# Fitting a nanobody to an AraC/XylS-type helix-turn-helix protein

The surface our nanobody covers is a patch of helices, mixing charged, polar and aromatic side chains, together with an extended stretch near the end of the chain. It belongs to an HTH araC/xylS-type domain-containing protein from Hyphomicrobiales, of which we may be seeing just one domain.

Here is the target: MSLRSFTRHFKKKTGTTFTQRLLNHRLAAAQRLLETSSCSIEQVADLAGFGSTVSLRQHFTRAFSISPASYRRQFKSSPISEAA

And here is the starting nanobody: QVQLQESGGGLVQAGGSLRLSCAASERLSDRYSVGWFRQGPGKEREFAAAIRGLLDSTYYADSVKGRFTISRDNDKNTVYLQMNSLKPDDTAVYYCAATKRVNSPFVYRESKYDYWGQGTQVTVSS

None of these binders has been made or tested, so structures and outcomes alike are predictions. Numbering runs sequentially along each chain, without an antibody scheme.

Each round mutates the best design so far, the incumbent. Mutated residues are always the binder's, and the partners they touch are the target's.

## Round 1: Phe55, Gly59 and Ile106

We begin with phenylalanine in place of Leu55, glycine in place of Tyr59 and isoleucine in place of Phe106. In CDR2, Leu55 touches the target's Ala28, while Tyr59 hydrogen-bonds to Glu35 and lies against Phe75, Ile80 and Glu82. In CDR3, Phe106 meets Ile66, Tyr71 and Gln74.

Predicted binding is sharply reduced, and no reliable complex emerges. Losing two interface rings is a plausible cause, but we cannot separate the mutations.

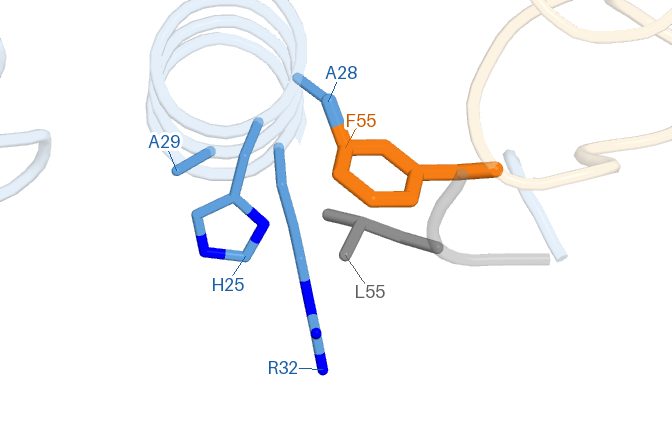
Phenylalanine (orange) in place of Leu55 (gray), with target His25, Ala28, Ala29 and Arg32 (blue). These views use one predicted model apiece and draw its polar contacts as dashes; only those that persist from model to model count as bonds in the text.

## Round 2: Glu30, Ile52 and Tyr106

Next come glutamate in place of Asp30, isoleucine in place of Arg52 and tyrosine in place of Phe106. CDR1's Asp30 forms a salt bridge with target Arg21. CDR2's Arg52 forms one with Glu35, touches Gln31 and hydrogen-bonds to Tyr71, which Phe106 also contacts.

The set is predicted to be severely damaging. The binder finds no convincing position, perhaps because isoleucine cannot replace arginine's polar bonds.

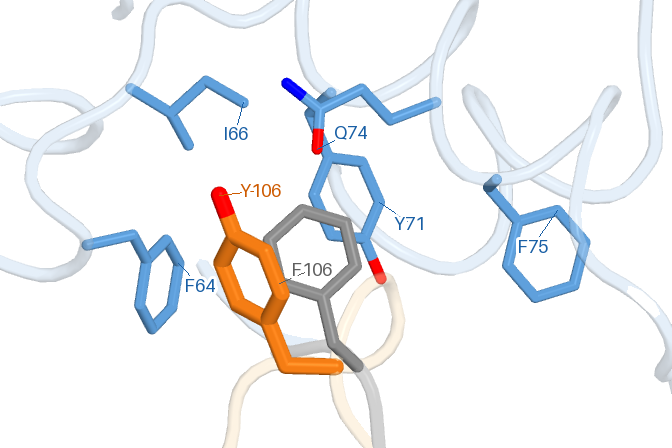
Tyrosine in place of Phe106, overlaid on the earlier pose, near target Ile66, Tyr71 and Gln74.

## Round 3: Ile58 and Lys105

Now take isoleucine in place of Thr58, whose CDR2 backbone pairs with target Ala83, and lysine in place of Pro105, which rests on Phe64 and Tyr71 from CDR3.

Predicted binding is greatly reduced. There is no dependable structure to inspect, though a charged lysine may suit that aromatic patch poorly.

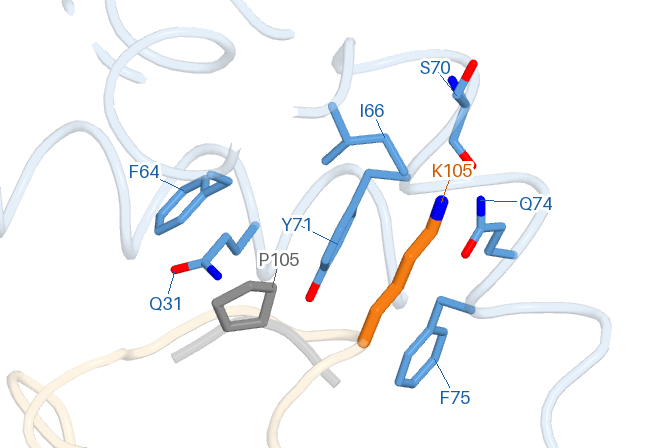
Lysine in place of Pro105, overlaid on the earlier pose, near target Gln31, Phe64 and Tyr71.

## Round 4: Asp31, Pro100 and Phe101

Here we have aspartate in place of Arg31 in CDR1, with proline in place of Lys100 and phenylalanine in place of Arg101 in CDR3. Arg31 grazes target Thr14, Lys100 has no lasting partner, and Arg101 hydrogen-bonds to Ala63's backbone.

This combination is predicted to be advantageous and becomes the incumbent. Phe101 lies against target Asn24, Leu27, Ala28, Gln31 and Phe64, while the binder's Asn103 releases Asn24, Ala28 and Gln31. Asp31 and Pro100 make no persistent contact. Packing, a stiffer loop or less positive charge facing an arginine-rich target could each contribute.

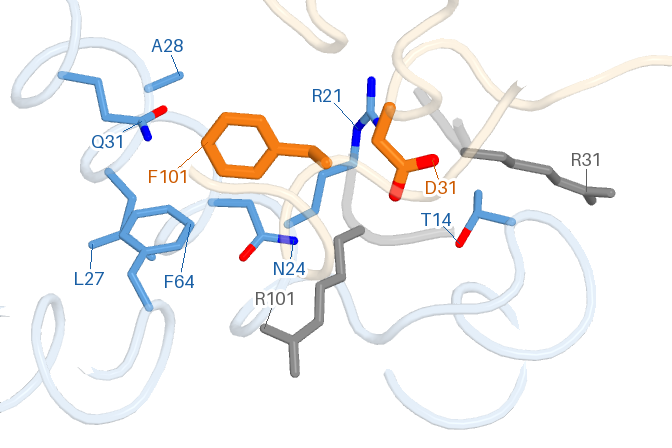
Phenylalanine in place of Arg101 and aspartate in place of Arg31, with target Thr14, Asn24 and Phe64.

## Round 5: Asn54 and Tyr105

Consider asparagine in place of Leu54 and tyrosine in place of Pro105. CDR2's Leu54 covers target Asn24, His25 and Ala28. Pro105 touches Phe64, and its backbone hydrogen-bonds to Gln31 and Tyr71.

The pair is predicted to be very damaging. Asn54 bonds to His25, and Tyr105 meets Phe64, Ile66 and Tyr71, but the backbone bonds disappear, possibly because the loop needs proline's shape.

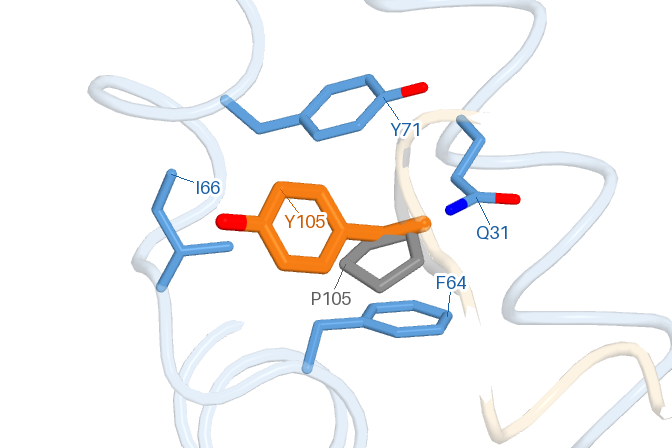
Tyrosine in place of Pro105, with target Gln31, Phe64, Ile66 and Tyr71.

## Round 6: Phe52 and Ile54

This round puts phenylalanine in place of Arg52, the partner of target Gln31, Glu35 and Tyr71, and isoleucine in place of Leu54, over Asn24, His25 and Ala28.

Predicted binding is much reduced. Ile54 retains Asn24 and His25, whereas Phe52 holds nothing steadily, so the missing arginine bonds seem the likelier cause.

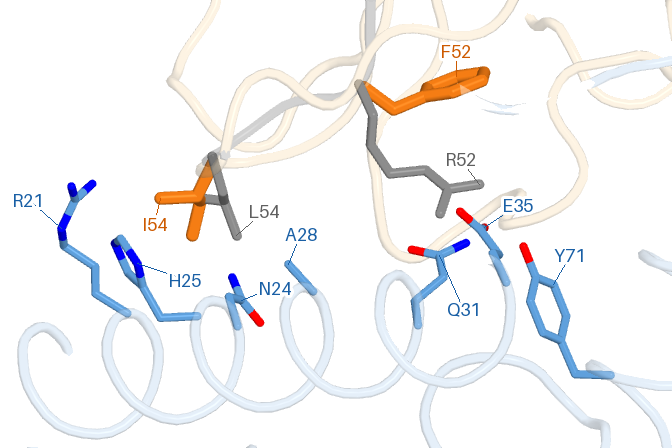
Phenylalanine in place of Arg52 and isoleucine in place of Leu54, with target Asn24, His25 and Glu35.

## Round 7: Arg108

What about arginine in place of Tyr108? This CDR3 ring leans on Ser78 and Ile80 in the target's tail.

That mutation alone is predicted to be highly damaging, leaving no trustworthy pose. Presumably Ile80 is better covered by a ring than by a flexible, charged chain.

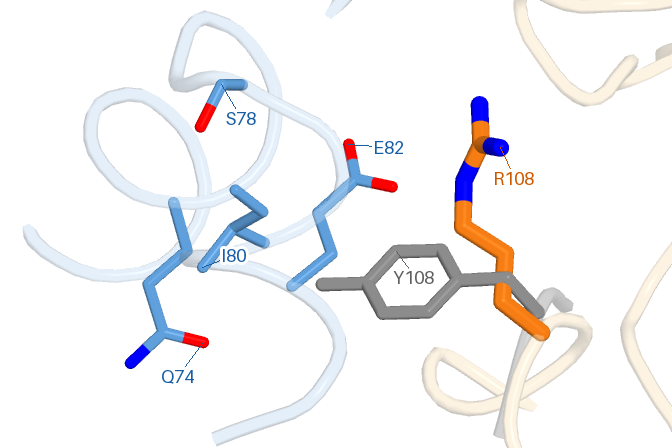
Arginine in place of Tyr108, with target Gln74, Ser78, Ile80 and Glu82.

## Round 8: Glu52

Next is glutamate in place of Arg52, which bonds to target Gln31, Glu35 and Tyr71.

Predicted binding is drastically reduced, and the binder's placement becomes uncertain. The likely reason is that attraction to Glu35 turns into repulsion.

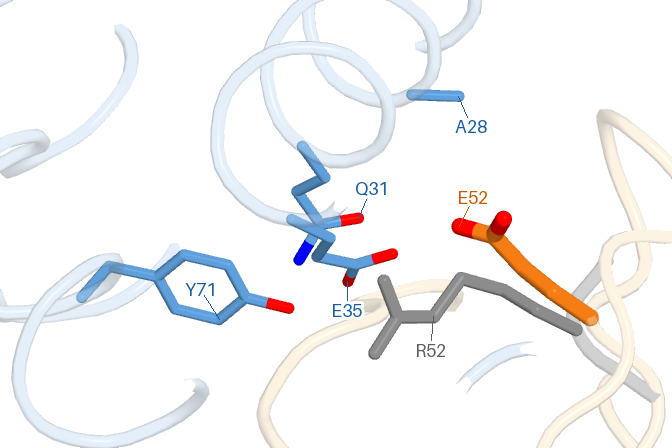
Glutamate in place of Arg52, overlaid on the earlier pose, near target Gln31, Glu35 and Tyr71.

## Round 9: Lys57

Staying in CDR2, we have lysine in place of Ser57, which hydrogen-bonds to target Arg32 and Glu82.

The mutation is predicted to be damaging. Lys57 gains a salt bridge with Glu82 but now presses against Arg32 without a hydrogen bond. Neighbouring positive charges may cost more than the bridge returns.

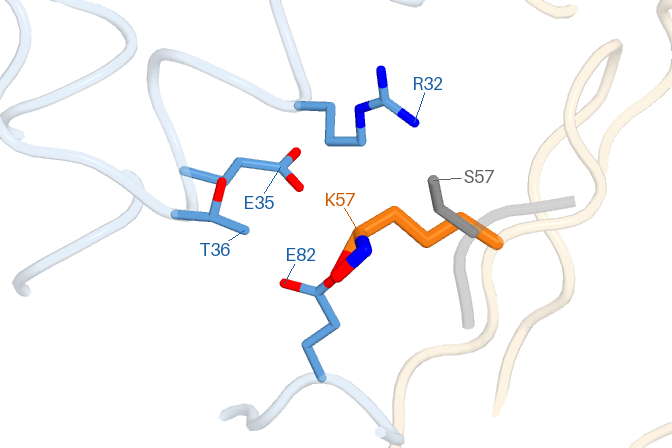
Lysine in place of Ser57, with target Arg32, Glu35 and Glu82.

## Round 10: Phe59

Phenylalanine in place of Tyr59 removes a hydroxyl. The tyrosine hydrogen-bonds to target Glu35 and also contacts Phe75 and Glu82.

This is predicted to be tolerated, with no clear gain, so the incumbent stays. The hydrogen bond goes, but Phe59 sits against Glu35, Phe75 and Ile80, suggesting that the ring matters more than its hydroxyl.

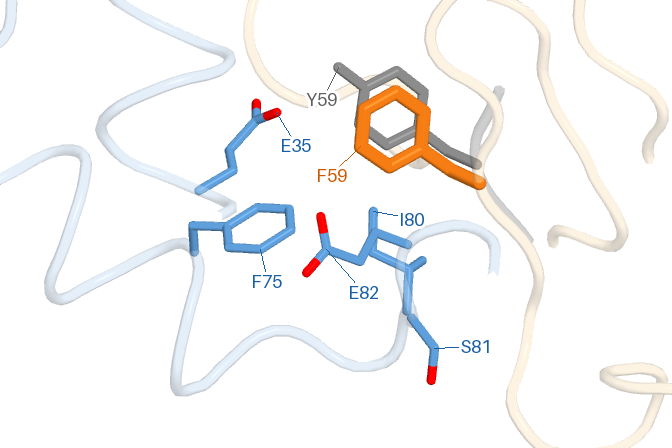
Phenylalanine in place of Tyr59, with target Glu35, Phe75 and Ile80.

## Round 11: Val101

Now comes valine in place of Phe101, whose ring spans target Asn24, Leu27, Ala28, Gln31 and Phe64.

Predicted binding is essentially unchanged, and we keep phenylalanine. Valine only brushes Phe64, so the ring's contacts look dispensable. Round 4's gain may owe more to removing Arg101, or to the accompanying mutations.

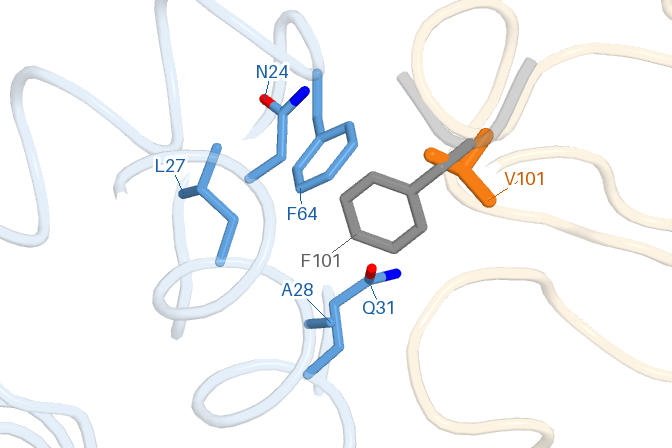
Valine in place of Phe101, with target Asn24, Ala28 and Phe64.

## Round 12: Met52 and Phe59

Here methionine in place of Arg52 joins phenylalanine in place of Tyr59. Both original residues bond to target Glu35.

Predicted binding is heavily reduced, with no credible pose. Since Phe59 alone is tolerated, suspicion falls on methionine, which is long but cannot form the salt bridge. Depriving Glu35 of both partners may add to the cost.

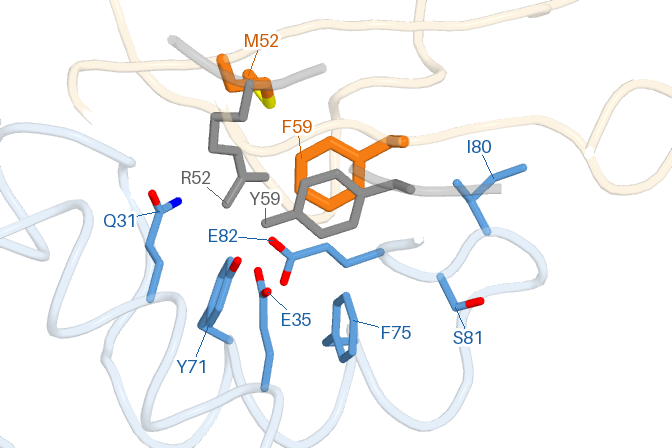
Methionine in place of Arg52 and phenylalanine in place of Tyr59, with target Glu35, Tyr71 and Phe75.

## Round 13: Leu102

In CDR3, take leucine in place of Val102, which only skims target Asn24, Ala63 and Phe64.

Predicted binding is improved, giving a new incumbent. Leu102 settles against Asn24 and Phe64, and its extra reach probably closes a small gap.

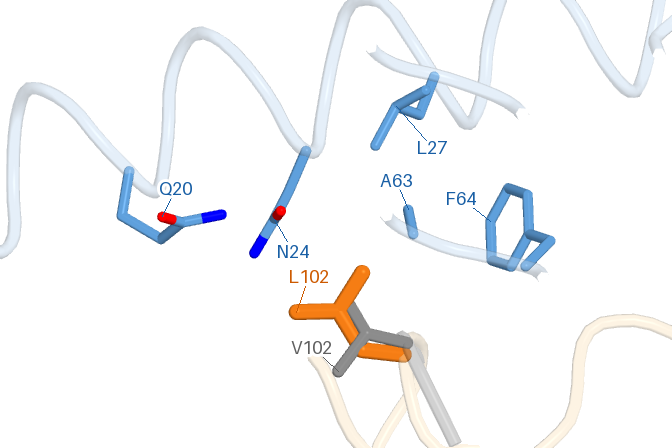
Leucine in place of Val102, with target Asn24, Ala63 and Phe64.

## Round 14: Val99 and Ala104

Next are valine in place of Thr99 and alanine in place of Ser104. Neither original CDR3 residue touches the target consistently.

Together they are predicted to be advantageous, and both are carried forward. The contacts do not explain it: neither gains a stable partner, and the binder's Leu54 and Phe101 lose some packing. An effect on loop shape is one guess.

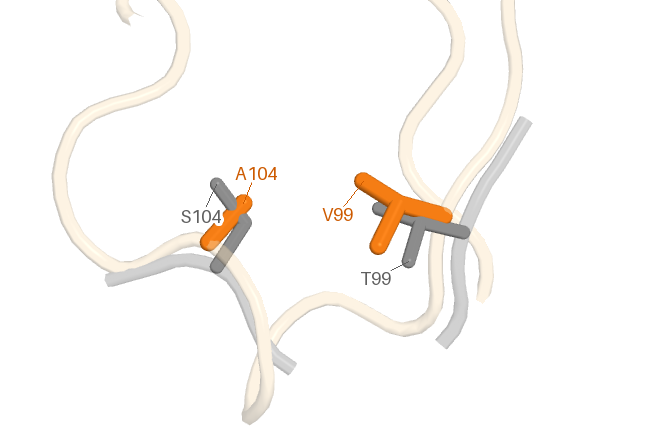
Valine in place of Thr99 and alanine in place of Ser104, with no target residue near enough to draw.

## Round 15: Gln55, Gly59 and Leu105

This round combines glutamine in place of Leu55, glycine in place of Tyr59 and leucine in place of Pro105. Leu55 touches target Ala28, Tyr59 spans Glu35, Phe75, Ile80 and Glu82, and Pro105 engages Gln31, Phe64 and Tyr71.

The trio is predicted to be strongly damaging. Gln55 bonds to His25 and Leu105 reaches Phe60, but the backbone bond to Tyr71 goes, and Gly59 scarcely meets the target. The missing ring and proline are both suspects.

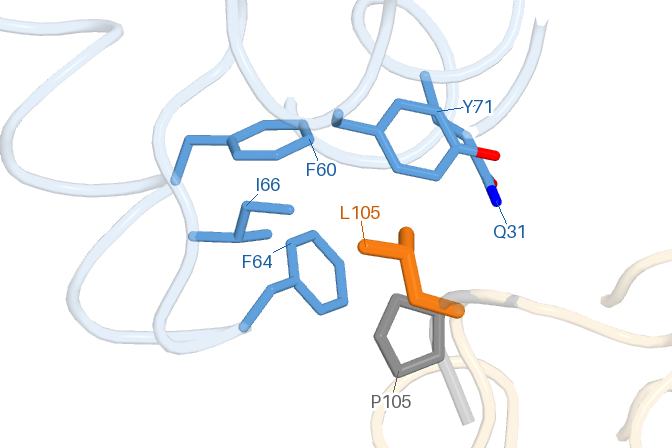
Leucine in place of Pro105, with target Gln31, Phe60, Phe64 and Tyr71.

## Round 16: Tyr54 and Leu101

Consider tyrosine in place of Leu54, now on target Asn24 and His25, and leucine in place of Phe101, now on Asn24 and Ala28.

Predicted binding is reduced. Tyr54 adds contact with Arg21 and a hydrogen bond to Asn24, while Leu101 touches Ala28 and Phe64. These contacts offer no clear reason for the decline.

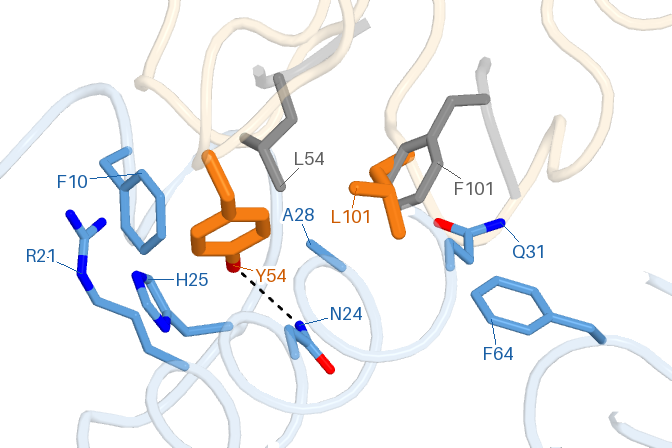
Tyrosine in place of Leu54 and leucine in place of Phe101, with target Arg21, Asn24 and Phe64.

## Round 17: Leu105 and Phe107

Here leucine in place of Pro105 accompanies phenylalanine in place of Val107. The proline engages target Gln31, Phe64 and Tyr71, while the nearby valine just reaches Ile80.

Predicted binding is steeply reduced. Phe107 covers Phe75 and Ile80, and Leu105 packs broadly, but its backbone no longer bonds to Gln31. As in round 15, the binder's Arg52 lets go of Tyr71, so leucine may be disturbing this polar network.

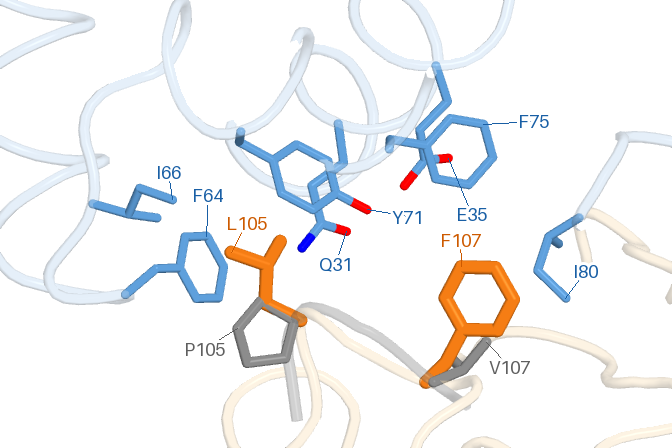
Leucine in place of Pro105 and phenylalanine in place of Val107, with target Gln31, Tyr71 and Ile80.

## Round 18: Ile52, Leu59 and Tyr102

Now take isoleucine in place of Arg52, leucine in place of Tyr59 and tyrosine in place of Leu102. Arg52 and Tyr59 bond to target Glu35, and Leu102 rests on Phe64.

These are predicted to be severely damaging. Ile52 touches Arg32, Leu59 keeps Phe75, Ile80 and Glu82, and Tyr102 meets Asn24. Abandoning Glu35 probably contributes, as may the lost backbone bond between binder Thr58 and target Ala83.

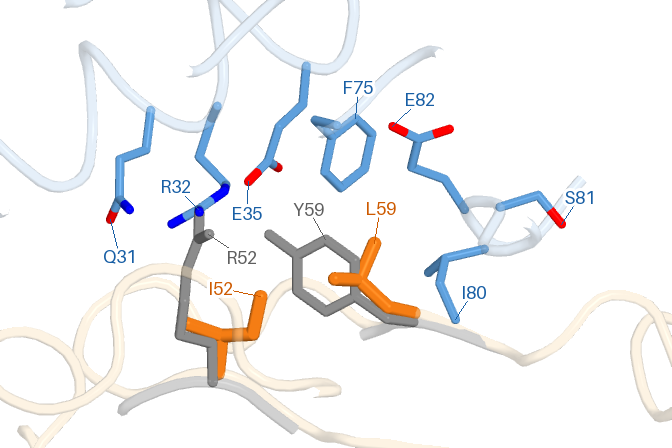
Isoleucine in place of Arg52 and leucine in place of Tyr59, with target Arg32, Glu35 and Phe75.

## What this target wants

The best design comes from round 14, with predicted binding greatly improved over the start. It carries Asp31, Val99, Pro100, Phe101, Leu102 and Ala104, and its interface is modelled with confidence.

Here is its sequence: QVQLQESGGGLVQAGGSLRLSCAASERLSDDYSVGWFRQGPGKEREFAAAIRGLLDSTYYADSVKGRFTISRDNDKNTVYLQMNSLKPDDTAVYYCAAVPFLNAPFVYRESKYDYWGQGTQVTVSS

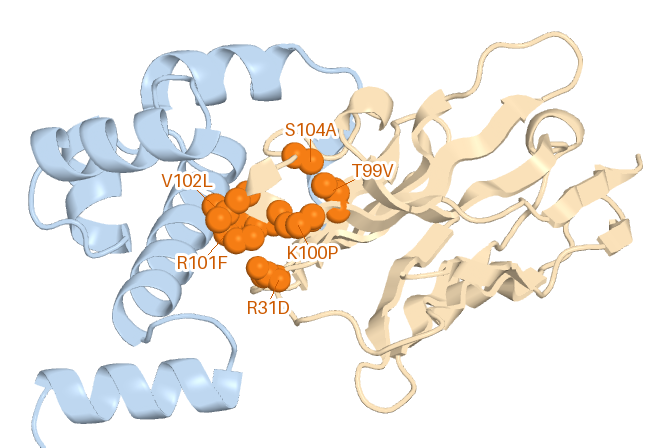
The final complex, with the target pale blue, the binder pale orange and side chains differing from the start as orange spheres.

The predictions favor arginine at binder position 52, paired with target Glu35, and aromatic rings at 59 and 108, against Ile80. They prefer serine to lysine at 57, between opposite charges, and leucine to valine at 102, beside Phe64. Position 101 accepts phenylalanine or valine. The binder's Leu54, Pro105 and Phe106 look worth keeping, although they are only ever mutated alongside others. Backbone bonds from binder Thr58, Tyr60 and Asp62 hold the target's tail.

The predictions argue against removing or reversing the charge at 52, putting positive charge at 57 or 108, and trading the backbone bonds at 105 for bulk. They favor preserving that core while refining the CDR3 residues around it with nonpolar side chains.